# Mutating a nanobody against RlpA

The target is the probable endolytic peptidoglycan transglycosylase RlpA from Chitinophaga.

Target sequence, possibly one domain of the protein: MLTGKAGREHTGDEVTVVVPEKKKETGARGVASYYADKFNGRLTANGEVFSNSKMTAAHNTLPLGTYVKVTNLRNGHSVIVRITDRLHRENTRIIDLTKAAARKLGFLTRGLTRVRVETI

Starting nanobody, numbered sequentially along its chain: QVQLVESGGGVVQPGRSLRLSCAASGSTDSITIMGWYRQAPGKQRELVASIDLILETTNYADSVKGRFTISRDNSKNTMYLQMNSLKPEDTAVYYCYAKVVRAYSPHGDEIVDYWGQGTQVTVSS

Predicted starting complex, target first:
Amino acid sequence: MLTGKAGREHTGDEVTVVVPEKKKETGARGVASYYADKFNGRLTANGEVFSNSKMTAAHNTLPLGTYVKVTNLRNGHSVIVRITDRLHRENTRIIDLTKAAARKLGFLTRGLTRVRVETI
Amino acid sequence: QVQLVESGGGVVQPGRSLRLSCAASGSTDSITIMGWYRQAPGKQRELVASIDLILETTNYADSVKGRFTISRDNSKNTMYLQMNSLKPEDTAVYYCYAKVVRAYSPHGDEIVDYWGQGTQVTVSS
């Protein structure tokens, strides 16, 4: 039996004038949770009225208004949310979501999940 | 409304083993972390081992890695600490710990900590 795996020799290369690709797989990983309902009606860091029915989130460093794709690493589900708020400096999570987003991601009952966060 | 009761403490010679148990009762469905802390005379209480029940990870103090093992029996709401190769430096009151998160928030979680009464472990030569 042969395995004609002719190793395709890489002729070295080049990195010529290459337009850099966006790196979707380099998204940051961390733990996510969500807001309790008692925060409905309060103002977020960007001045919007918070609602757990919207698709928004809190993040430490991404600019307010940024859209991100959040992937639940436990089940592979993803959502898109807009950053409208900040995490407290002692909060070690990467992102906290509205309940609507957490429900679509499938972790509302568990309360926490590991996620990947990628800017769009 | 979580109650924690430790058992299994005692006096043992160096190099021996001991197994601590912690029975949790009450509103145990809301517990997110369980663990063991210890406090030796004249020292502050320190983490020994913990289990995050949601993220399913364990954490150990460097001083006990490789010697102690934390585990849990879900059907009985009981947590264990198997302590092998005990040293005099392990002498302390050992406390069972449970953390309940009442509300998650980016601005600060609402947390309640529950503690057992403690069980004495003495390792004497």
């Amino acid at each position: 039996m042969l395995t004609g795996k002719a190793g395709r020799e890489h002729t070295g290369d080049e990195v010529t004038v290459v337009v850099p690709e966006k790196k979707k797989e380099t998204g940051a990983r961390g733990v996510a949770s969500y807001y309790a309902d008692k925060f409905n009606g309060r103002l977020t860091a960007n001045g919007e009225v918070f609602s757990n029915s919207k698709m928004t989130a809190a993040h430490n460093t991404l600019p307010l208004g940024t859209y991100v794709k959040v992937t639940n690493l436990r089940n592979g589900h993803s959502v898109i949310v807009r950053i409208t708020d900040r995490l407290h400096r002692e909060n070690t999570r990467i992102i906290d979501l509205t309940k609507a987003a957490a429900r679509k991601l499938g972790f509302l009952t568990r309360g926490l999940t590991r996620v990947r966060v990628e800017t769009i | 409304q979580v109650q924690l009761v430790e058992s299994g403490g005692g006096v043992v010679q160096p190099g021996r083993s001991l197994r601590l148990s912690c029975a949790a009762s009450g509103s145990t469905d809301s517990i997110t972390i369980m663990g063991w802390y210890r406090q030796a005379p004249g020292k502050q209480r320190e983490l020994v081992a913990s289990i995050d029940l949601i993220l399913e990870t364990t954490n150990y103090a460097d001083s006990v890695k490789g010697r102690f093992t934390i585990s849990r029996d879900n059907s009985k709401n009981t947590m264990y600490l198997q302590m092998n190769s005990l040293k005099p430096e392990d002498t302390a009151v050992y406390y069972c710990y449970a953390k309940v998160v009442r509300a998650y928030s980016p601005h600060g979680d609402e947390i309640v900590d529950y503690w057992g009464q403690g069980t004495q472990v003495t390792v004497s030569s």

All structures and binding outcomes here are computed predictions, not measurements.

## His107Tyr

What does His107Tyr do to the nanobody's affinity for the target?

Result: It raises predicted affinity, and this design becomes the baseline. In the binder's CDR3 loop, His107 hydrogen-bonds to target Asp85. Tyrosine keeps that bond and also rests against target Tyr35, Phe39, Arg42 and Asp85, while binder Tyr104 gains contact with target Tyr34. The larger ring probably fills this partly aromatic site better while still offering a polar group.

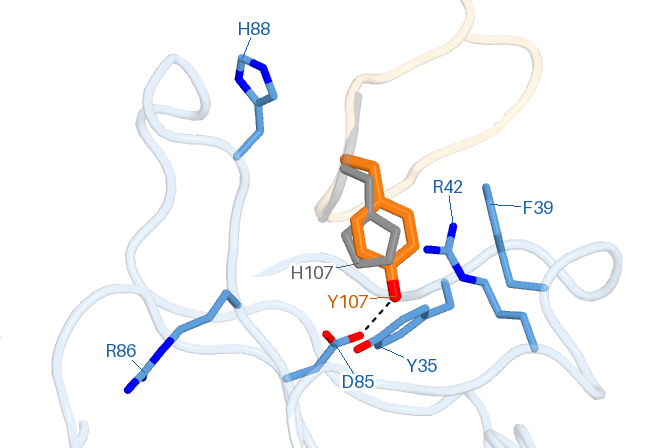
His107Tyr, with the old side chain in gray, the new one in orange, and target residues including Tyr35, Phe39, Arg42 and Asp85 in blue. In every panel, a dashed line is a polar contact in that particular model; the text follows the consensus of the predictions, so the two can differ.

## Asp109Thr

Give me a call on Asp109Thr: keep, cut, or indifferent?

Result: Cut; predicted binding worsens greatly. Asp109 in CDR3 forms a salt bridge with target Arg93, which neutral threonine cannot do. The mutant has no reliable placement on the target, so its contacts are unknown, but the lost charge is a plausible cause.

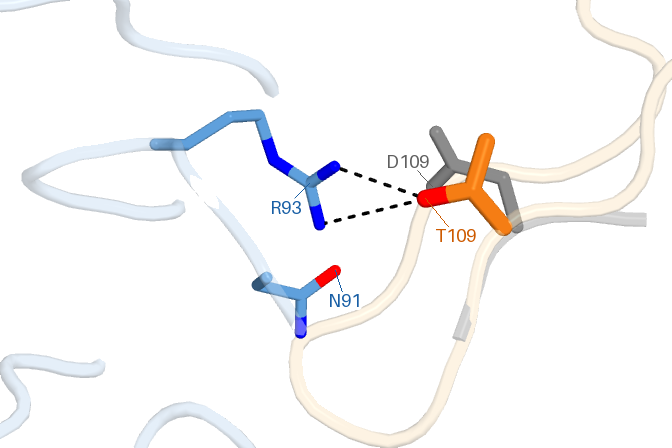
Asp109Thr beside target Asn91 and Arg93.

## Pro106Ile

Is the Pro106Ile design a poorer binder than the baseline?

Result: Yes, it is predicted to be far poorer. Pro106 in CDR3 nestles among target Tyr35, Ala58, Leu87 and Asp96, and its backbone hydrogen-bonds to target Asn91 and the backbone of target His88. With isoleucine, no dependable complex emerges. Proline's ring restricts the backbone and may hold the loop in the shape those bonds require.

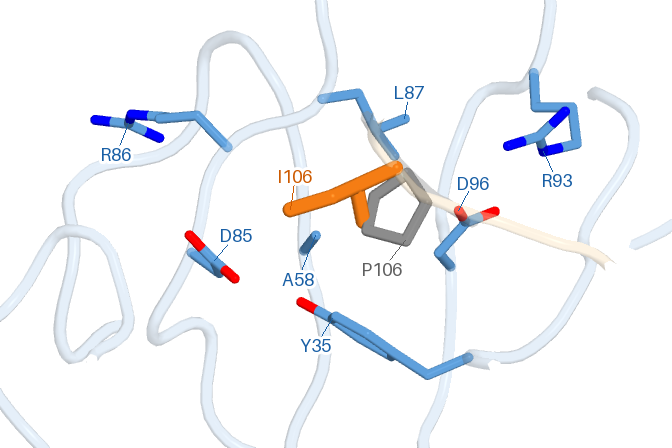
Pro106Ile with nearby target residues, including Tyr35, Ala58, Leu87 and Asp96.

## Leu55Arg/Tyr107Val

What does Leu55Arg/Tyr107Val do to affinity?

Result: It sharply reduces predicted affinity. Leu55 in the binder's CDR2 loop lies against target Val31, Leu112, Thr113 and Arg114, with a backbone hydrogen bond to that arginine. The first mutation would bring positive charge to this partly hydrophobic, already positive patch, while the second removes the ring and hydroxyl of binder Tyr107. The new binding geometry is uncertain, and either change could be responsible.

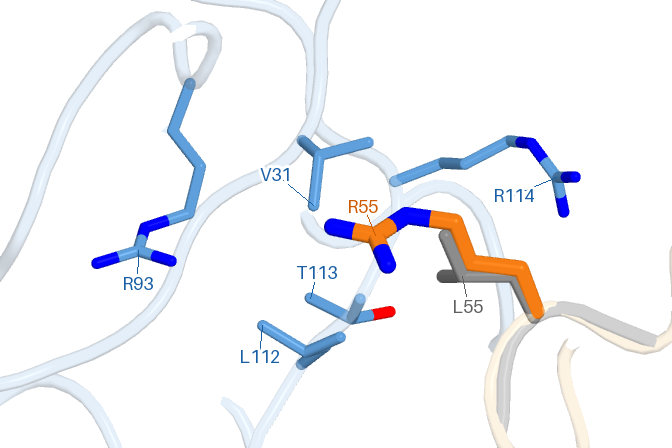
Leu55Arg laid onto the baseline's pose, near target Val31, Leu112, Thr113 and Arg114.

## Tyr104Gly/Ser105Ala

What is the call on Tyr104Gly/Ser105Ala: keep, cut, or indifferent?

Result: Cut; modelled binding is much worse. In CDR3, Tyr104 contacts target Ser33, Tyr34, Gly111 and Leu112, and Ser105 touches target Phe39. Their backbones hydrogen-bond to target Ala36 and Arg93, respectively. The mutant cannot be positioned with confidence. Losing the ring and loosening the loop with glycine may explain this, although alanine's share is unknown.

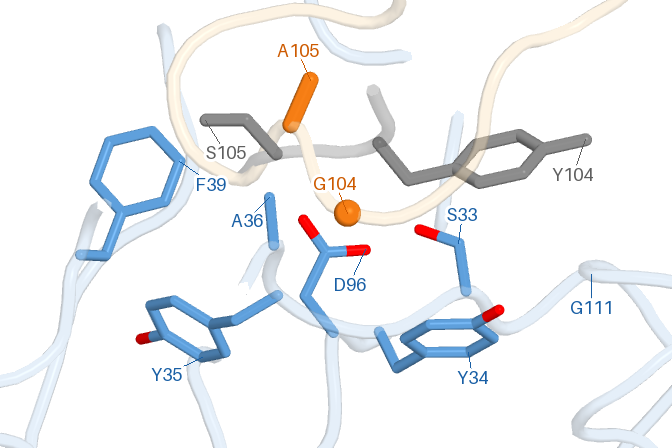
Tyr104Gly/Ser105Ala with target residues including Ser33, Tyr34, Ala36 and Phe39.

## Ser105Asp/Tyr107Lys

Does Ser105Asp/Tyr107Lys make a poorer binder than the baseline?

Result: Yes, a much poorer one in the prediction. Both original CDR3 residues lean on target Phe39, and both replacements are charged. Burying charges is costly without well-placed partners, and lysine also lacks tyrosine's flat surface. Either effect could matter, but there is no trustworthy structure to check them against.

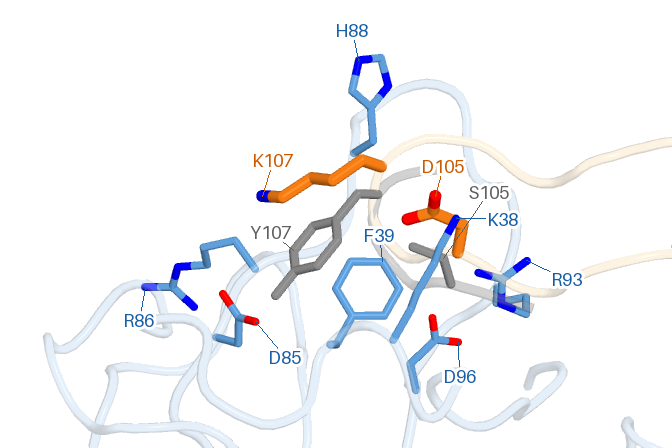
Ser105Asp/Tyr107Lys with target residues including Phe39, Asp85, Arg93 and Asp96.

## Tyr107Trp

How does Tyr107Trp affect affinity for the target?

Result: It reduces predicted affinity. Tryptophan still meets target Tyr35, Phe39 and Arg42, but it loses the contact and hydrogen bond with target Asp85, bonding to the backbone of target Arg86 instead. New salt bridges from binder Glu56 to target Arg74 and Arg110 do not make up the difference. The site seems to prefer a ring that can also bond to Asp85.

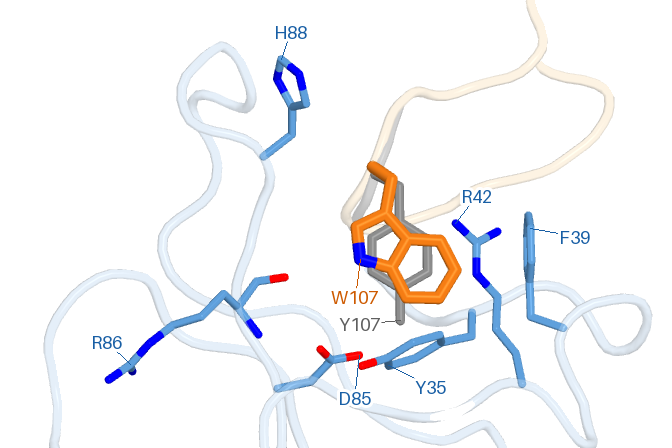
Tyr107Trp among target Tyr35, Phe39, Arg42, Asp85, Arg86 and His88.

## Thr57Asp/Tyr104Trp

Give me a call on Thr57Asp/Tyr104Trp: keep, cut, or indifferent?

Result: Keep; predicted binding improves, and both mutations join His107Tyr in the baseline. In CDR2, Thr57 only grazes target Arg114, whereas aspartate forms a salt bridge with it. Binder Trp104 retains tyrosine's contacts with target Ser33, Tyr34, Gly111 and Leu112 and the backbone bond to target Ala36. The gain could come from the charge pair or the broader ring; this design alone cannot separate them.

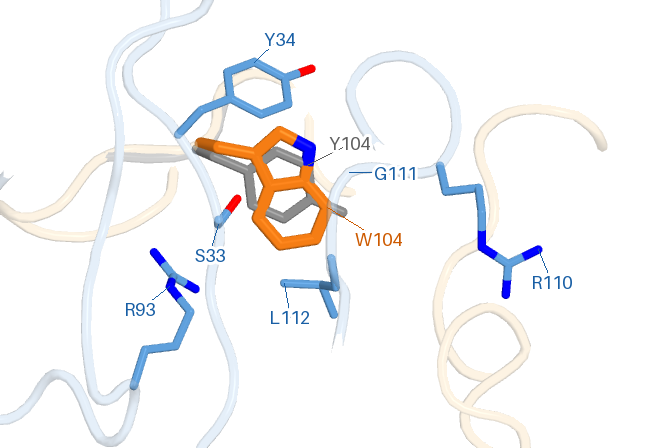
Tyr104Trp with target residues including Ser33, Tyr34, Gly111 and Leu112.

## Tyr107Glu

Is the Tyr107Glu design a poorer binder than the new baseline?

Result: Yes, it is expected to bind far more poorly, and how it would sit on the target is unclear. Glutamate removes the ring that meets target Tyr35 and Phe39 and would put negative charge near target Asp85. Any attraction to target Arg42 apparently fails to compensate.

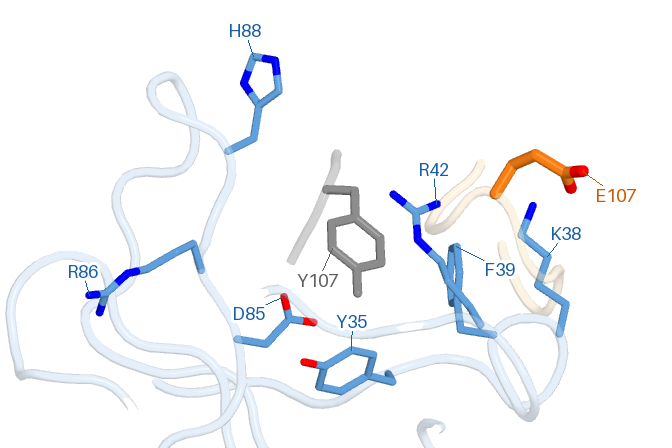
Tyr107Glu laid onto the baseline's pose, near target Tyr35, Phe39, Arg42 and Asp85.

## Ile54Thr/Glu110Asp

What happens to affinity with Ile54Thr/Glu110Asp?

Result: Computed affinity falls. In CDR2, threonine preserves Ile54's backbone hydrogen bond to target Arg110 and its contact with target Leu112, but no longer lies snugly against the arginine. In CDR3, shortening binder Glu110 to aspartate loses the salt bridge to target Lys38, probably for lack of reach. Either loss may matter, and the design falls behind even though binder Glu56 gains salt bridges to target Arg74 and Arg110.

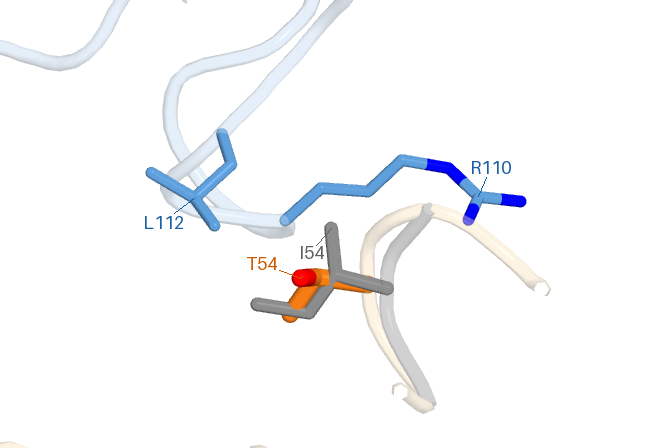
Ile54Thr beside target Arg110 and Leu112.

## Leu55Val/Asp109Glu

Keep, cut, or indifferent: which is it for Leu55Val/Asp109Glu?

Result: Cut; predicted binding drops steeply. Both mutations conserve chemistry but alter length. Valine may not span the patch that binder Leu55 covers around target Val31 and Leu112, and glutamate may be too long to reproduce binder Asp109's salt bridge to target Arg93. With both changed and no reliable complex, the cause remains open.

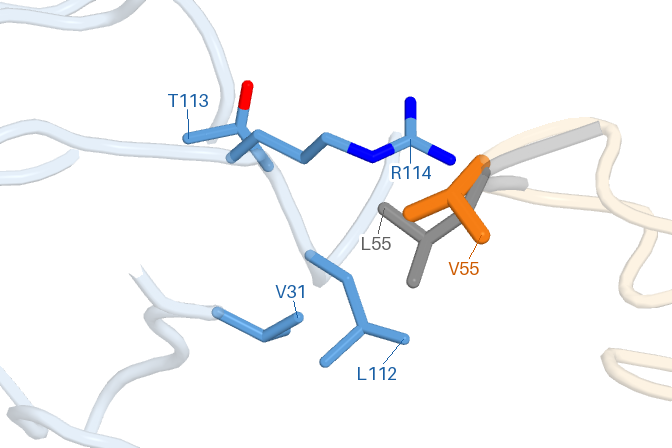
Leu55Val laid onto the baseline's pose, beside target Val31, Leu112, Thr113 and Arg114.

## Trp104Gly/Ser105Ala

Is Trp104Gly/Ser105Ala a poorer binder than the baseline?

Result: Yes, it is modelled as far poorer, with no convincing fit to the target. The binder gives up the ring that covers target Ser33, Tyr34, Gly111 and Leu112, along with the hydroxyl of its own Ser105. This echoes Tyr104Gly/Ser105Ala and shows that having Asp57 in the binder does not rescue the pair.

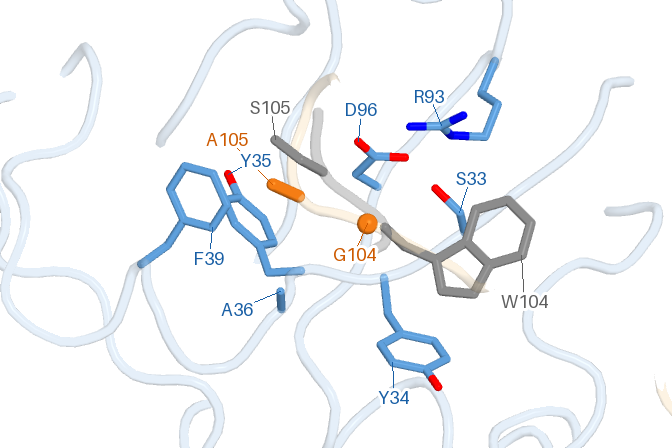
Trp104Gly/Ser105Ala with target residues including Ser33, Tyr34, Ala36 and Phe39.

## Asp57Gly

What does Asp57Gly do to affinity?

Result: It leaves predicted affinity about the same, and the baseline keeps Asp57. Glycine loses the salt bridge to target Arg114 and makes no lasting contact of its own, so that bridge appears to add little. This points toward Trp104 as the source of the earlier gain, although Tyr104Trp is not tested alone.

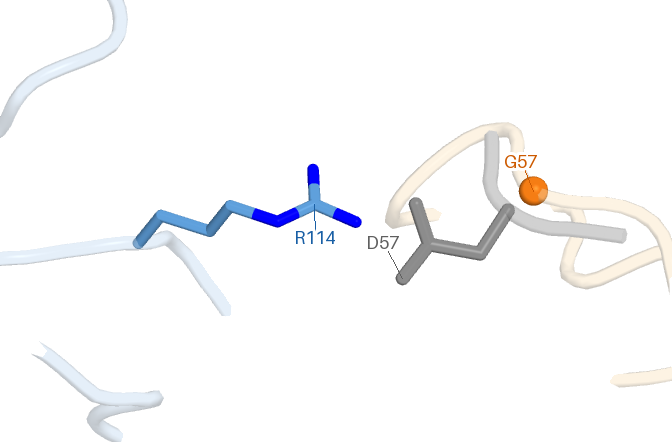
Asp57Gly beside target Arg114.

## Pro106Leu

Give me a call on Pro106Leu: keep, cut, or indifferent?

Result: Cut; computed binding worsens greatly, and the binder's position becomes uncertain. Leucine is hydrophobic, but it is larger and more flexible than proline. As with isoleucine, hydrophobicity alone seems insufficient for the space among target Tyr35, Ala58, Leu87 and Asp96.

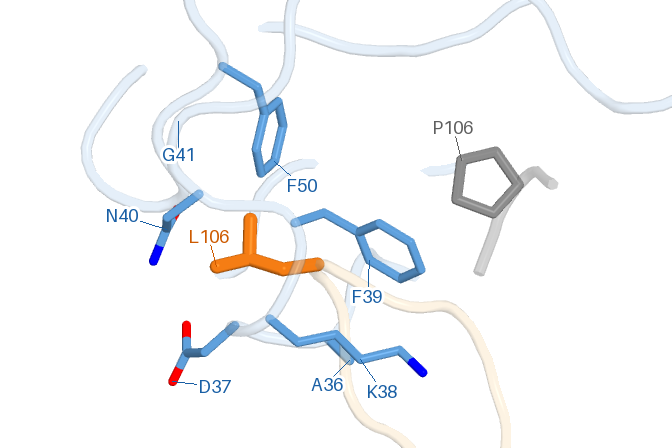
Pro106Leu laid onto the baseline's pose, with target residues including Ala36, Lys38, Phe39 and Phe50.

## Ser105Gly/Tyr107Glu

Does Ser105Gly/Tyr107Glu bind more poorly than the baseline?

Result: Yes, far more poorly by prediction, and its contacts cannot be assigned. Both side chains that meet target Phe39 are replaced. Tyr107Glu already causes a large loss alone, so this design says little about binder Ser105 except that glycine there offers no rescue.

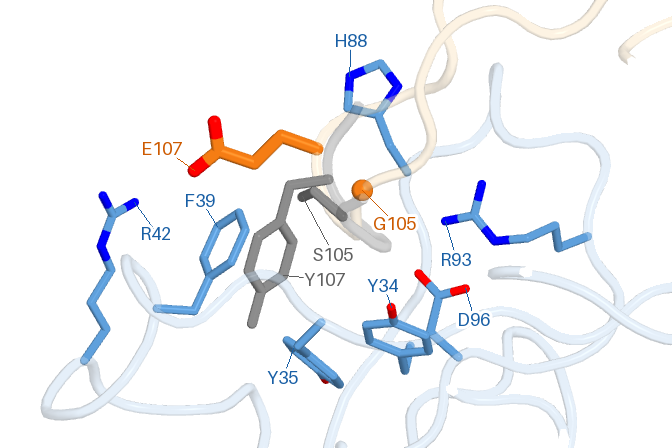
Ser105Gly/Tyr107Glu with target residues including Tyr35, Phe39, Arg42 and Arg93.

## Tyr107Leu/Gly108Arg

How does Tyr107Leu/Gly108Arg change affinity?

Result: It greatly reduces expected affinity. Leucine cannot supply tyrosine's aromatic face or its hydrogen bond to target Asp85. Binder Gly108 only brushes target His88, and a bulky arginine there might crowd the site or distort CDR3. No dependable arrangement emerges, and neither mutation can be singled out.

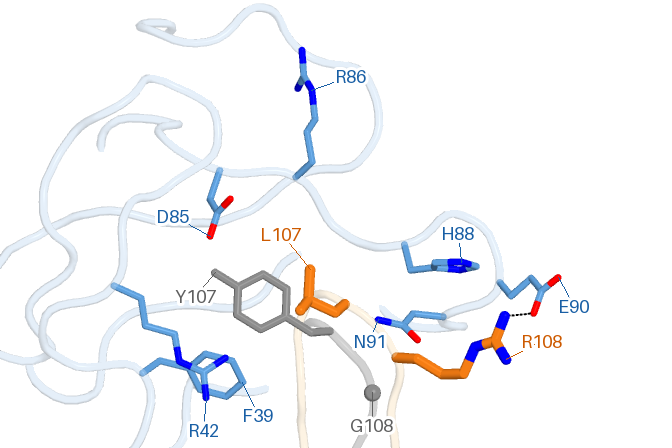
Tyr107Leu/Gly108Arg with target residues including Phe39, Arg42, Asp85 and His88.

## Leu55Glu

What is the call on Leu55Glu: keep, cut, or indifferent?

Result: Cut; predicted binding is much weaker. Glutamate loses leucine's contacts with target Val31, Leu112 and Thr113 and its backbone bond to target Arg114, which it now only skims. Binder Asp57 also loses its salt bridge to that arginine, although binder Glu56 gains one to target Arg110. Despite the nearby positive charge, this patch appears to need a hydrophobic side chain.

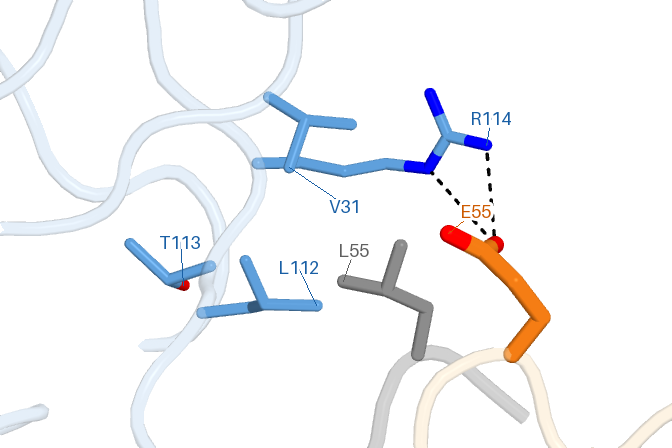
Leu55Glu beside target Val31, Leu112, Thr113 and Arg114.

## Pro106Phe

Is the Pro106Phe design a poorer binder than the baseline?

Result: Yes, it is predicted to be far poorer, and it cannot be placed reliably. Phenylalanine might seem a natural partner for target Tyr35, which proline touches, yet it fares like isoleucine and leucine. All three add bulk and remove proline's backbone constraint, so either change could underlie the losses.

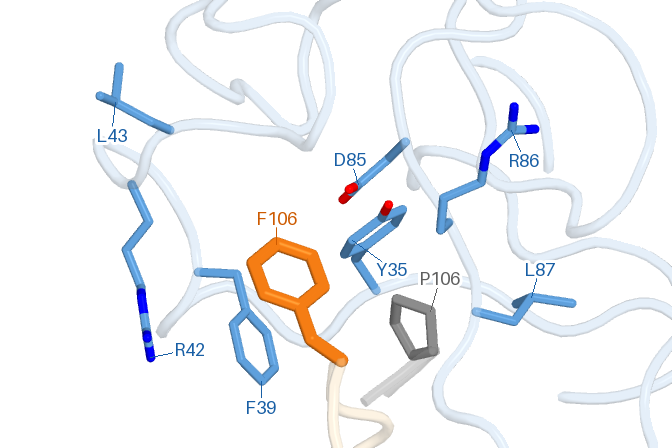
Pro106Phe with target residues including Tyr35, Phe39, Arg42 and Leu87.

## The best design

Which design comes out on top?

The nanobody carrying Thr57Asp/Tyr104Trp/His107Tyr is predicted to bind far better than the starting one, and its interface is modelled with confidence.

Final sequence: QVQLVESGGGVVQPGRSLRLSCAASGSTDSITIMGWYRQAPGKQRELVASIDLILEDTNYADSVKGRFTISRDNSKNTMYLQMNSLKPEDTAVYYCYAKVVRAWSPYGDEIVDYWGQGTQVTVSS

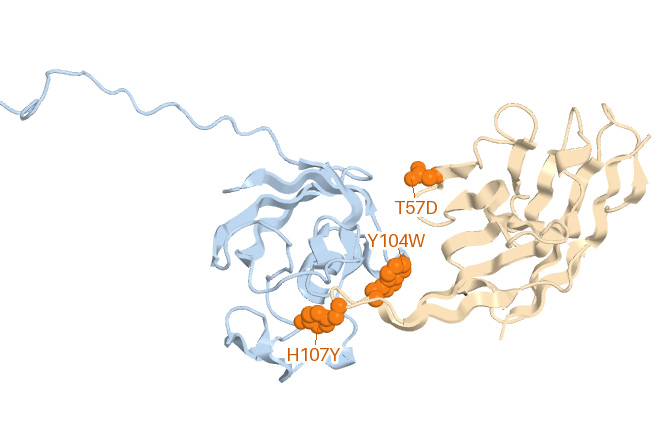
The whole final complex, with the target in pale blue, the binder in pale orange and the side chains that differ from the start as orange spheres.

## What does this target want from a binder?

The predictions favor an interface carried mainly by the binder's CDR3. They call for a large aromatic side chain at 104, proline at 106, tyrosine at 107 to meet target Tyr35 and Phe39 while bonding to target Asp85, and aspartate at 109 to pair with target Arg93. In CDR2, they favor leucine at 55 against target Val31 and Leu112.

Binder Ile54, Ser105, Gly108 and Glu110 are sensible to retain, though the evidence comes only from paired mutations. Binder position 57 looks tolerant, since its salt bridge can go with little predicted effect.

The predictions argue against bulkier replacements for binder Pro106, charged side chains at 55 or 107, tryptophan at 107, threonine at 109, and trimming 104 and 105 together. They also suggest that extra salt bridges from CDR2 do not make up for a lost close fit.